Researcher: The site on this TNase-like domain-containing protein from an unclassified Leptolyngbya mixes exposed hydrophobic side chains with charged ones. A binder has to cover the greasy parts without stranding the charges away from water. How does a 69-residue minibinder manage both?

The target sequence is: MPATAAQQFQLQSRPQAERAEVVSVHDGDTLTVRQNWQTFKVRLCGIDAPELSQPRGAESKAQLQALLPPGQMVSLFISDTDRYGRKVAEVYISAHSQQTGAEKEVNYEQVVTGNAYVYPRYVDGCPNGFLLVQGEAIAQQSRVGVWQRSGLVEPWEYRRQQRKKGNY

The starting design is: MSEAERERKIALAAELMAKLEKTSQLLDEAKAQGDPGSPDAAAREAYMKELRAGMRRTVYEYRKIMRQL

Here is the predicted structure of the unmutated complex.
């Protein structure tokens, strides 16, 4: 009996990245992608970007747009679907077929540039959560993005405050 | 703040980062073990739940210290 069937089953039993094309970026941690003629929203796992109405929300979105222009191919490692129906994922800018191992994780890039915070409530559910924490430490020490000044309200606290005022 | 107080906070931040690294390693090890149908599955899930709660607390503590620097 050839061993190819057992080897093929072993490879198929491991998680595989899903390929998708960027359609648009909504804010610093949310985008829409297209896959197989269908679109869905992707929420970057383990991070939380300033709301568009918060200081630096527009800058955070602009950074994500620069990483993920329309038509950009990405690899998605989806870990969950949240209560809003968004796929919670680690997003990679795919290397070309000749590139060996060089991938850039967009979640990490948002954090290390100070364009998003680690989301303490959810970071433990992301496979690369510790890398995100290290990236945040770098951004804090470098005083970039949201770390350029003190006193900024984290997005989850901002949303809590807005709910008390009826804005959400 | 005094230089001595600043140095103590820097040392504490480093300790918290090391704790996060160890917690992450333990969580990865627990995730790698596993027969979902085994008698050990419930215990493993409870252990992982405690590790995740610890990670969340340590991240909050780390951020608190870093905001003071």
């Amino acid at each position: 009996m050839p061993a190819t069937a057992a080897q093929q089953f072993q490879l198929q039993s491991r998680p595989q990245a899903e390929r998708a094309e960027v359609v648009s970026v909504h804010d610093g941690d949310t985008l829409t992608v297209r896959q197989n003629w269908q679109t869905f929203k992707v929420r970057l796992c383990g991070i939380d970007a300033p709301e568009l109405s918060q200081p630096r929300g527009a800058e955070s979105k602009a950074q994500l747009q620069a990483l993920l222009p329309p038509g950009q191919m990405v690899s998605l490692f989806i870990s969950d679907t949240d209560r809003y129906g968004r796929k919670v994922a680690e997003v990679y800018i795919s290397a070309h077929s000749q590139q060996t191992g060089a991938e850039k994780e967009v979640n990490y890039e948002q954090v290390v540039t100070g364009n998003a915070y680690v989301y303490p409530r959810y970071v433990d559910g992301c496979p690369n959560g510790f890398l995100l924490v290290q990236g945040e430490a770098i951004a804090q020490q470098s005083r970039v993005g949201v770390w350029q000044r003190s006193g900024l309200v984290e997005p989850w606290e901002y949303r809590r405050q807005q709910r008390k005022k009826g804005n959400y | 703040m005094s230089e001595a107080e600043r140095e103590r906070k820097i040392a504490l931040a480093a300790e918290l980062m090391a704790k996060l690294e160890k917690t992450s390693q333990l969580l990865d090890e627990a995730k790698a073990q596993g027969d979902p149908g085994s008698p050990d599955a419930a215990a493993r899930e409870a252990y992982m739940k405690e590790l995740r709660a610890g990670m969340r607390r340590t991240v909050y503590e780390y951020r608190k210290i870093m905001r003071q620097l």

Modeller: Its first helix lies against the target's F130 and V133. Its second runs past the target's P120, R121, D124, E136 and E154, presenting several arginines. Every structure and binding effect here is computed by a structure prediction model, not measured.

Researcher: Take the starting design as the baseline. The binder's E21, in the first helix, rests against the target's F130. What does E21V do?

Modeller: Predicted binding is greatly reduced, and the model cannot place the binder reliably. Valine branches close to the backbone, so it may suit the helix poorly and lack glutamate's reach.

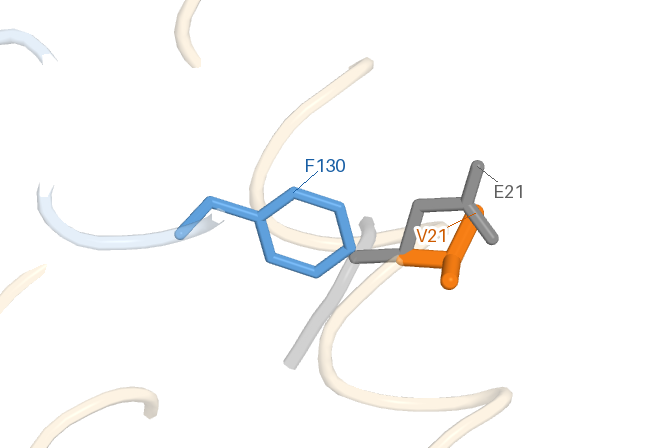
E21V beside the target's F130, with the old side chain gray, the new one orange and target residues blue. Dashes in these pictures mark polar contacts in a single prediction; some don't hold up in repeat predictions, and the text doesn't count them.

Researcher: And E21M, at that same contact with F130?

Modeller: Predicted affinity is lower, again without a dependable pose. Methionine is long and comfortable in helices, so shape alone is an unlikely explanation. Both mutations remove a carboxylate, which may be useful here, although no charged partner is evident.

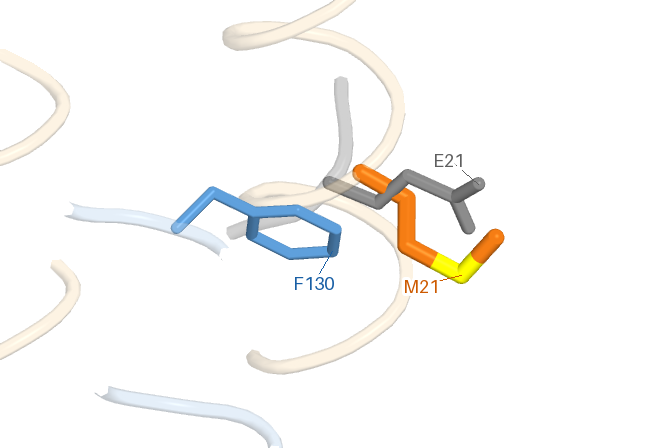
E21M with the target's F130.

Researcher: The binder's K64, in the second helix, has no consistent contact with the target. What about K64R?

Modeller: It is predicted to boost binding greatly, and it enters the baseline. R64 has no lasting target contact either, so the contacts do not explain the gain.

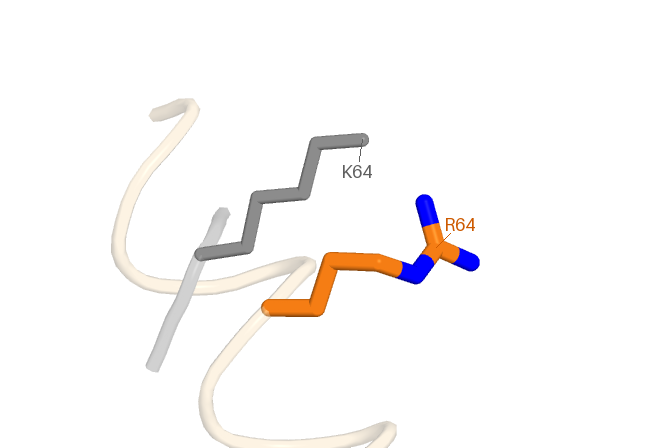
K64R, with no target residue near enough to draw.

Researcher: S24, in the binder's first helix, also touches the target's F130. How does S24T fare?

Modeller: The predicted effect is strongly negative, so serine stays. T24 still meets F130, and the binder's R63 picks up a contact with the target's Y117. The extra methyl group may crowd the ring and shift the binder.

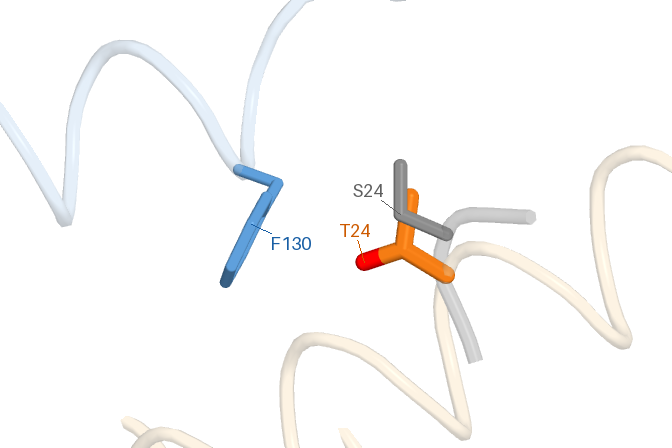
S24T with the target's F130.

Researcher: The binder's L20 lies against F130 too, one helical turn earlier. What happens with L20F?

Modeller: Predicted affinity is much lower, and no reliable pose emerges. Two aromatic rings can pair well, but a rigid phenyl group probably does not fit the space that leucine occupies.

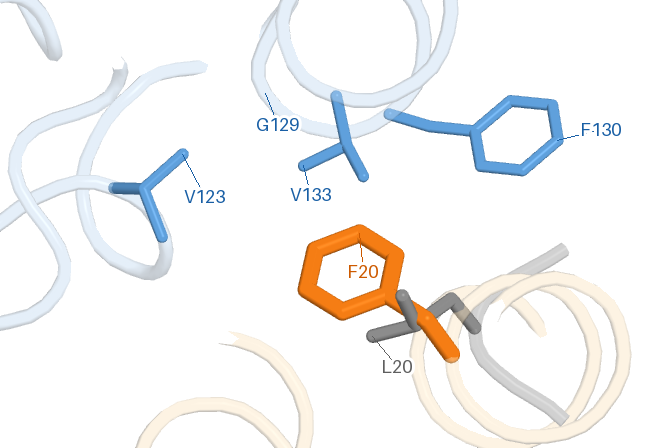
L20F among the target's V123, G129, F130 and V133.

Researcher: In the binder's second helix, R56 touches the target's R121 and D124 and forms a salt bridge with D124. What does R56L do?

Modeller: It is predicted to diminish binding sharply, and the binder's placement becomes uncertain. Leucine cannot pair with a carboxylate, so losing the salt bridge is the likely cause.

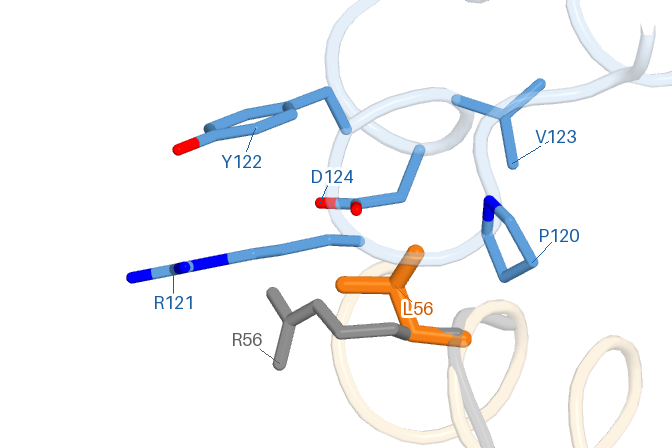
R56L overlaid on the earlier design's pose, with the target's P120, R121, Y122, V123 and D124.

Researcher: G34 sits in a binder loop and makes no sustained target contact. What about G34Y?

Modeller: Predicted binding is essentially unchanged, and the baseline keeps glycine. The tyrosine finds no regular partner, which suggests that its bulk adds nothing to the interface.

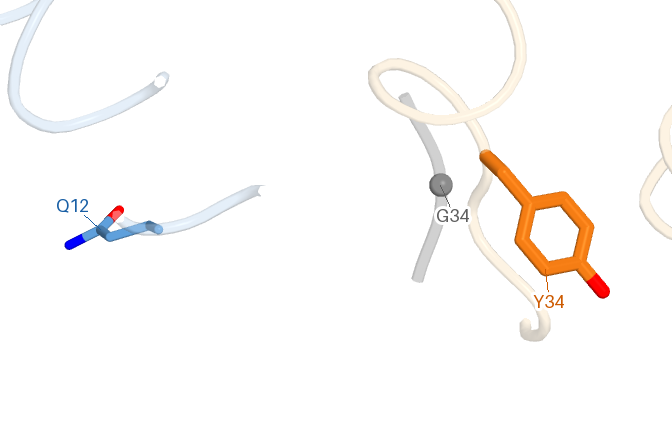
G34Y with the target's Q12.

Researcher: The binder's V59, in the second helix, nestles against the target's P120 and V123. How does V59L compare?

Modeller: Predicted binding is heavily reduced. L59 keeps P120 but trades V123 for V133. Meanwhile the binder's R56 loses its packing against D124, and its Y62 loses V133. The longer side chain seems to disturb its neighbours' fit, even though it is just as hydrophobic in character.

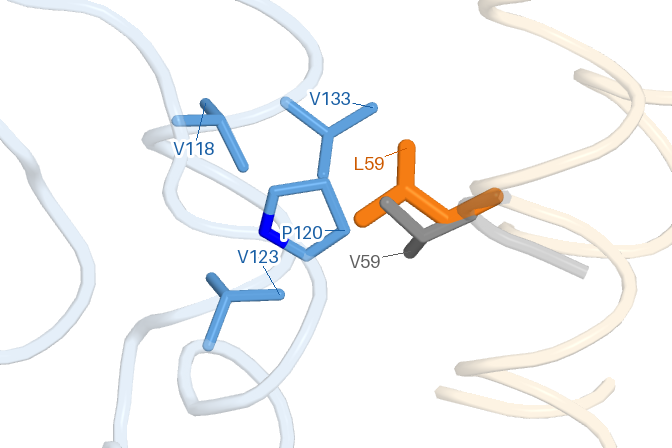
V59L among the target's V118, P120, V123 and V133.

Researcher: R52, in the same binder helix, lies against the target's D124. What follows from R52T?

Modeller: The predicted effect is large and negative, with no trustworthy pose. R52 forms a salt bridge with D124 in the starting design. The baseline shows only packing, but a positive charge near that aspartate may still matter.

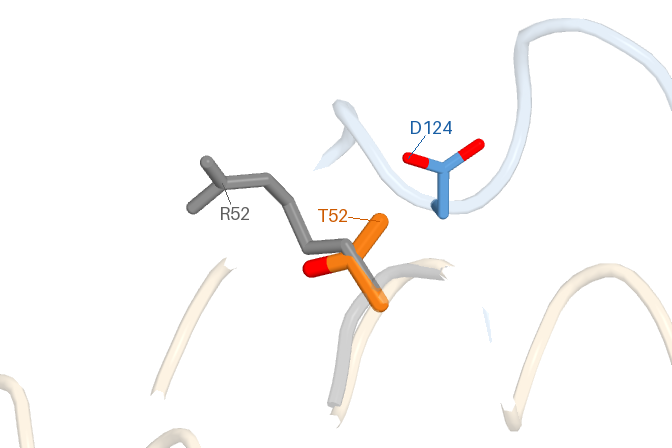
R52T overlaid on the earlier design's pose, with the target's D124.

Researcher: K31, in the binder's first helix, just grazes the target's Q12 and P127. What does K31Q bring?

Modeller: Predicted binding is improved, and this mutation joins K64R in the baseline. Q31 makes no persistent target contact, but the binder's M55 now reaches F130. Removing a peripheral charge may let the helices settle differently, though that link is tentative.

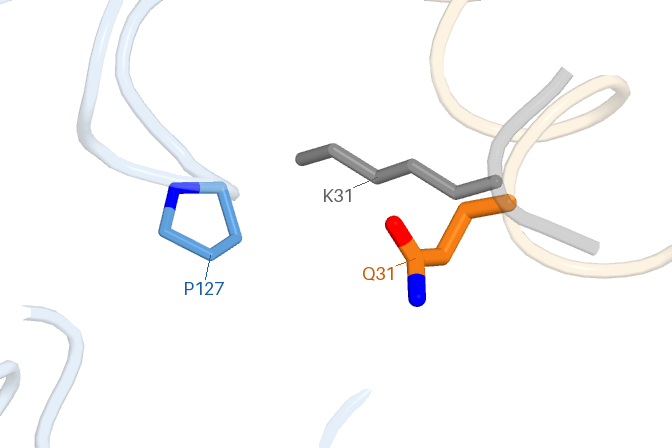
K31Q with the target's P127.

Researcher: That M55, in the binder's second helix, now touches the target's D124, G129 and F130. What about M55F?

Modeller: Predicted affinity is higher, so M55F is carried forward. F55 touches the same residues, and the binder's R56 regains a contact with the target's R121. Glycine has no side chain, so G129 plausibly leaves room for a flat ring to cover the surface beside F130.

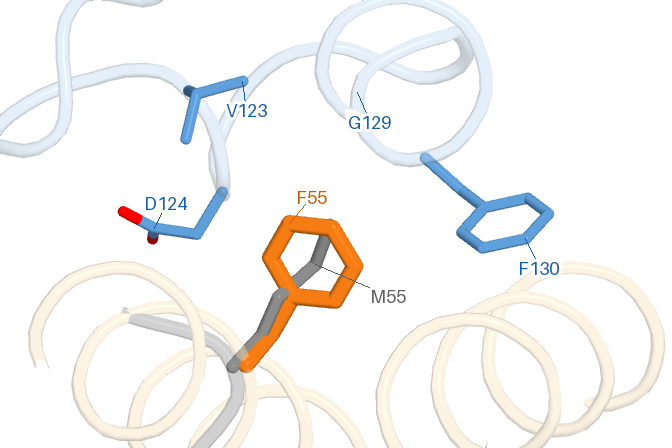
M55F with the target's V123, D124, G129 and F130.

Researcher: Further along that helix, the binder's R63 touches the target's P120 and W156 and forms salt bridges with E136 and E154. What does R63M do?

Modeller: Predicted binding stays about level, and arginine remains in the baseline. M63 retains only the P120 contact. Exposed salt bridges often contribute little overall, because the charges must shed water to pair, and that may be the case here.

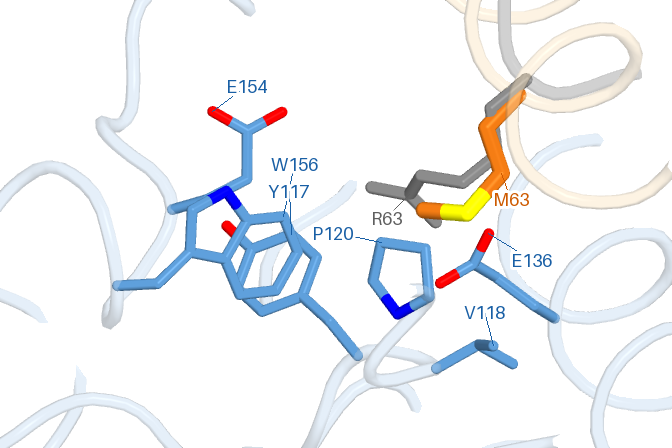
R63M among the target's Y117, V118, P120, E136, E154 and W156.

Researcher: Back at the binder's R56, with its contact to R121 and salt bridge to D124, how does R56I fare?

Modeller: Predicted affinity falls steeply, and the model finds no convincing pose. Leucine and isoleucine differ in shape but give the same result, which points to the loss of arginine's charge and reach.

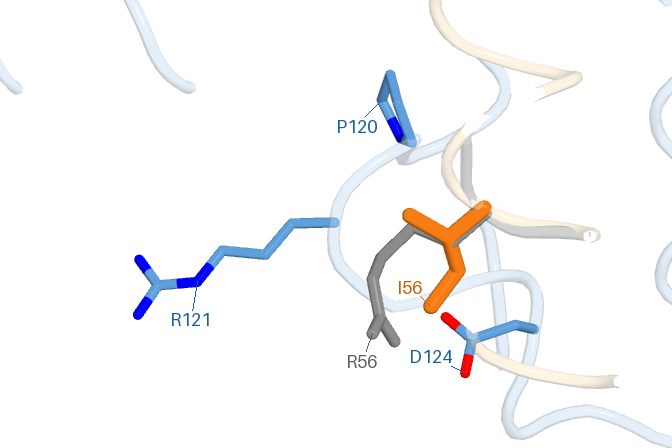
R56I overlaid on the earlier design's pose, with the target's P120, R121 and D124.

Researcher: Near the end of the binder's second helix, R67 forms a salt bridge with the target's E154. What about R67H?

Modeller: The predicted effect is about neutral, and the baseline stands. H67 holds no stable contact with the target, so this salt bridge appears dispensable.

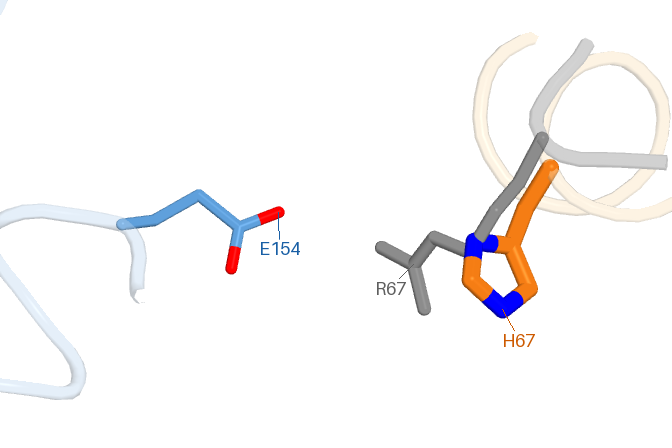
R67H with the target's E154.

Researcher: What does R52A do, where the binder's arginine rests against D124?

Modeller: Predicted binding is reduced, so it is not kept. A52 still touches D124, suggesting that contact alone does not replace what arginine provides.

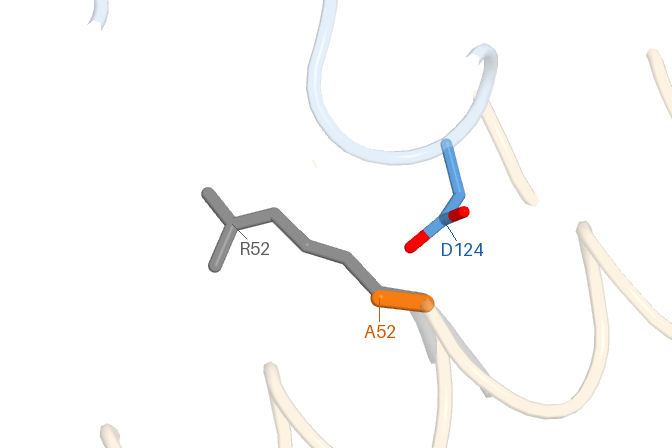
R52A with the target's D124.

Researcher: And R52Y, at the same spot beside D124?

Modeller: It is predicted to diminish binding greatly. Y52 also touches D124, so restoring bulk does not help. Threonine, alanine and tyrosine all lack the positive charge, the likeliest shared cause. Alanine may cost least because it suits a helix and crowds nothing.

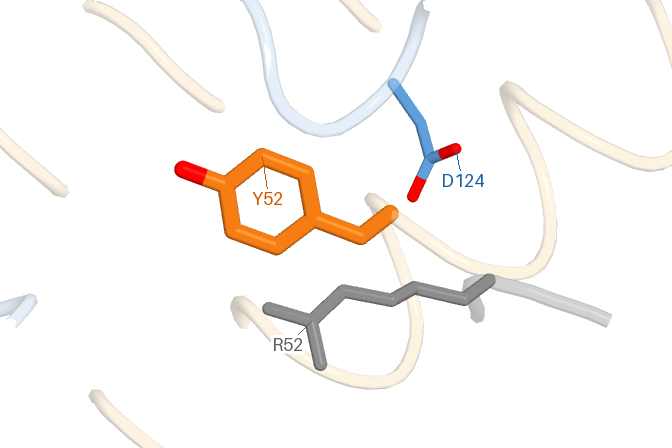
R52Y with the target's D124.

Researcher: The binder's R67 still pairs with the target's E154. What happens in a step to R67Q?

Modeller: Predicted binding is practically unchanged, and R67 is retained. Q67 forms a hydrogen bond with E154, and the binder's R63 gains one to the backbone of the target's V118. Since histidine does about as well with no steady partner, this position probably contributes little.

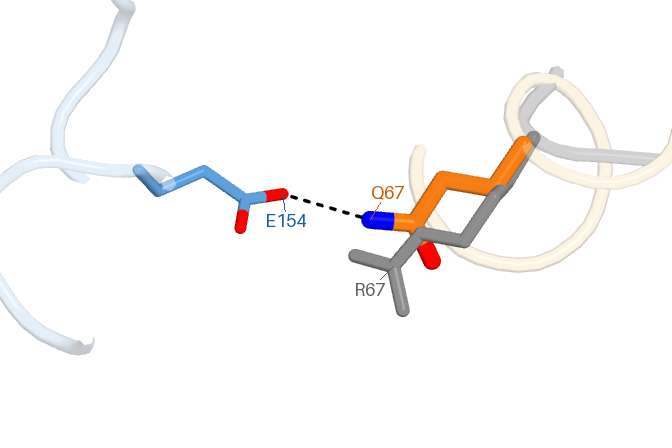
R67Q with the target's E154.

Researcher: Which design comes out best overall?

Modeller: The one carrying K64R, K31Q and M55F. Its predicted binding is greatly improved over the start, and its interface is modelled with confidence.

Its sequence is: MSEAERERKIALAAELMAKLEKTSQLLDEAQAQGDPGSPDAAAREAYMKELRAGFRRTVYEYRRIMRQL

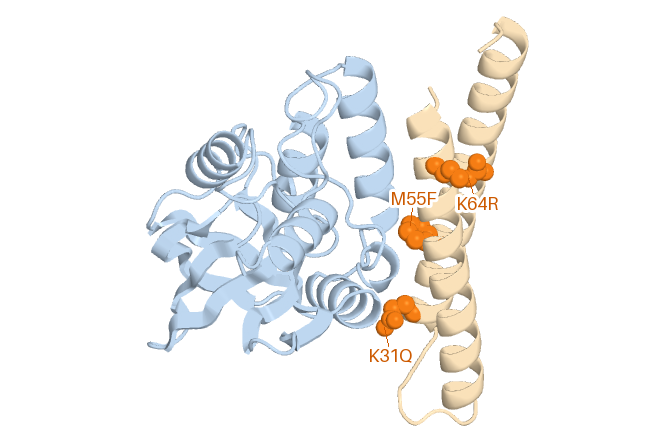
The final complex, with the target pale blue, the binder pale orange and the side chains that differ from the start as orange spheres.

Researcher: So what does this target want from a binder?

Modeller: The predictions favor a close fit around the target's F130, with leucine at binder position 20, glutamate at 21, a small serine at 24 and phenylalanine at 55. They also favor a compact valine at 59 against the target's P120 and V123, and arginines at 52 and 56 beside its D124. The binder's M17, Y60, Y62 and M66 add to the interface, but their importance is untested.

The binder's salt bridges to E136 and E154 look less important, since positions 63 and 67 each tolerate replacement when changed singly. Away from the main contacts, the predictions prefer arginine at 64 and glutamine at 31, for reasons that remain unclear. They argue against adding bulk at 20, 24 or 59, making 21 hydrophobic, or removing either positive charge next to D124.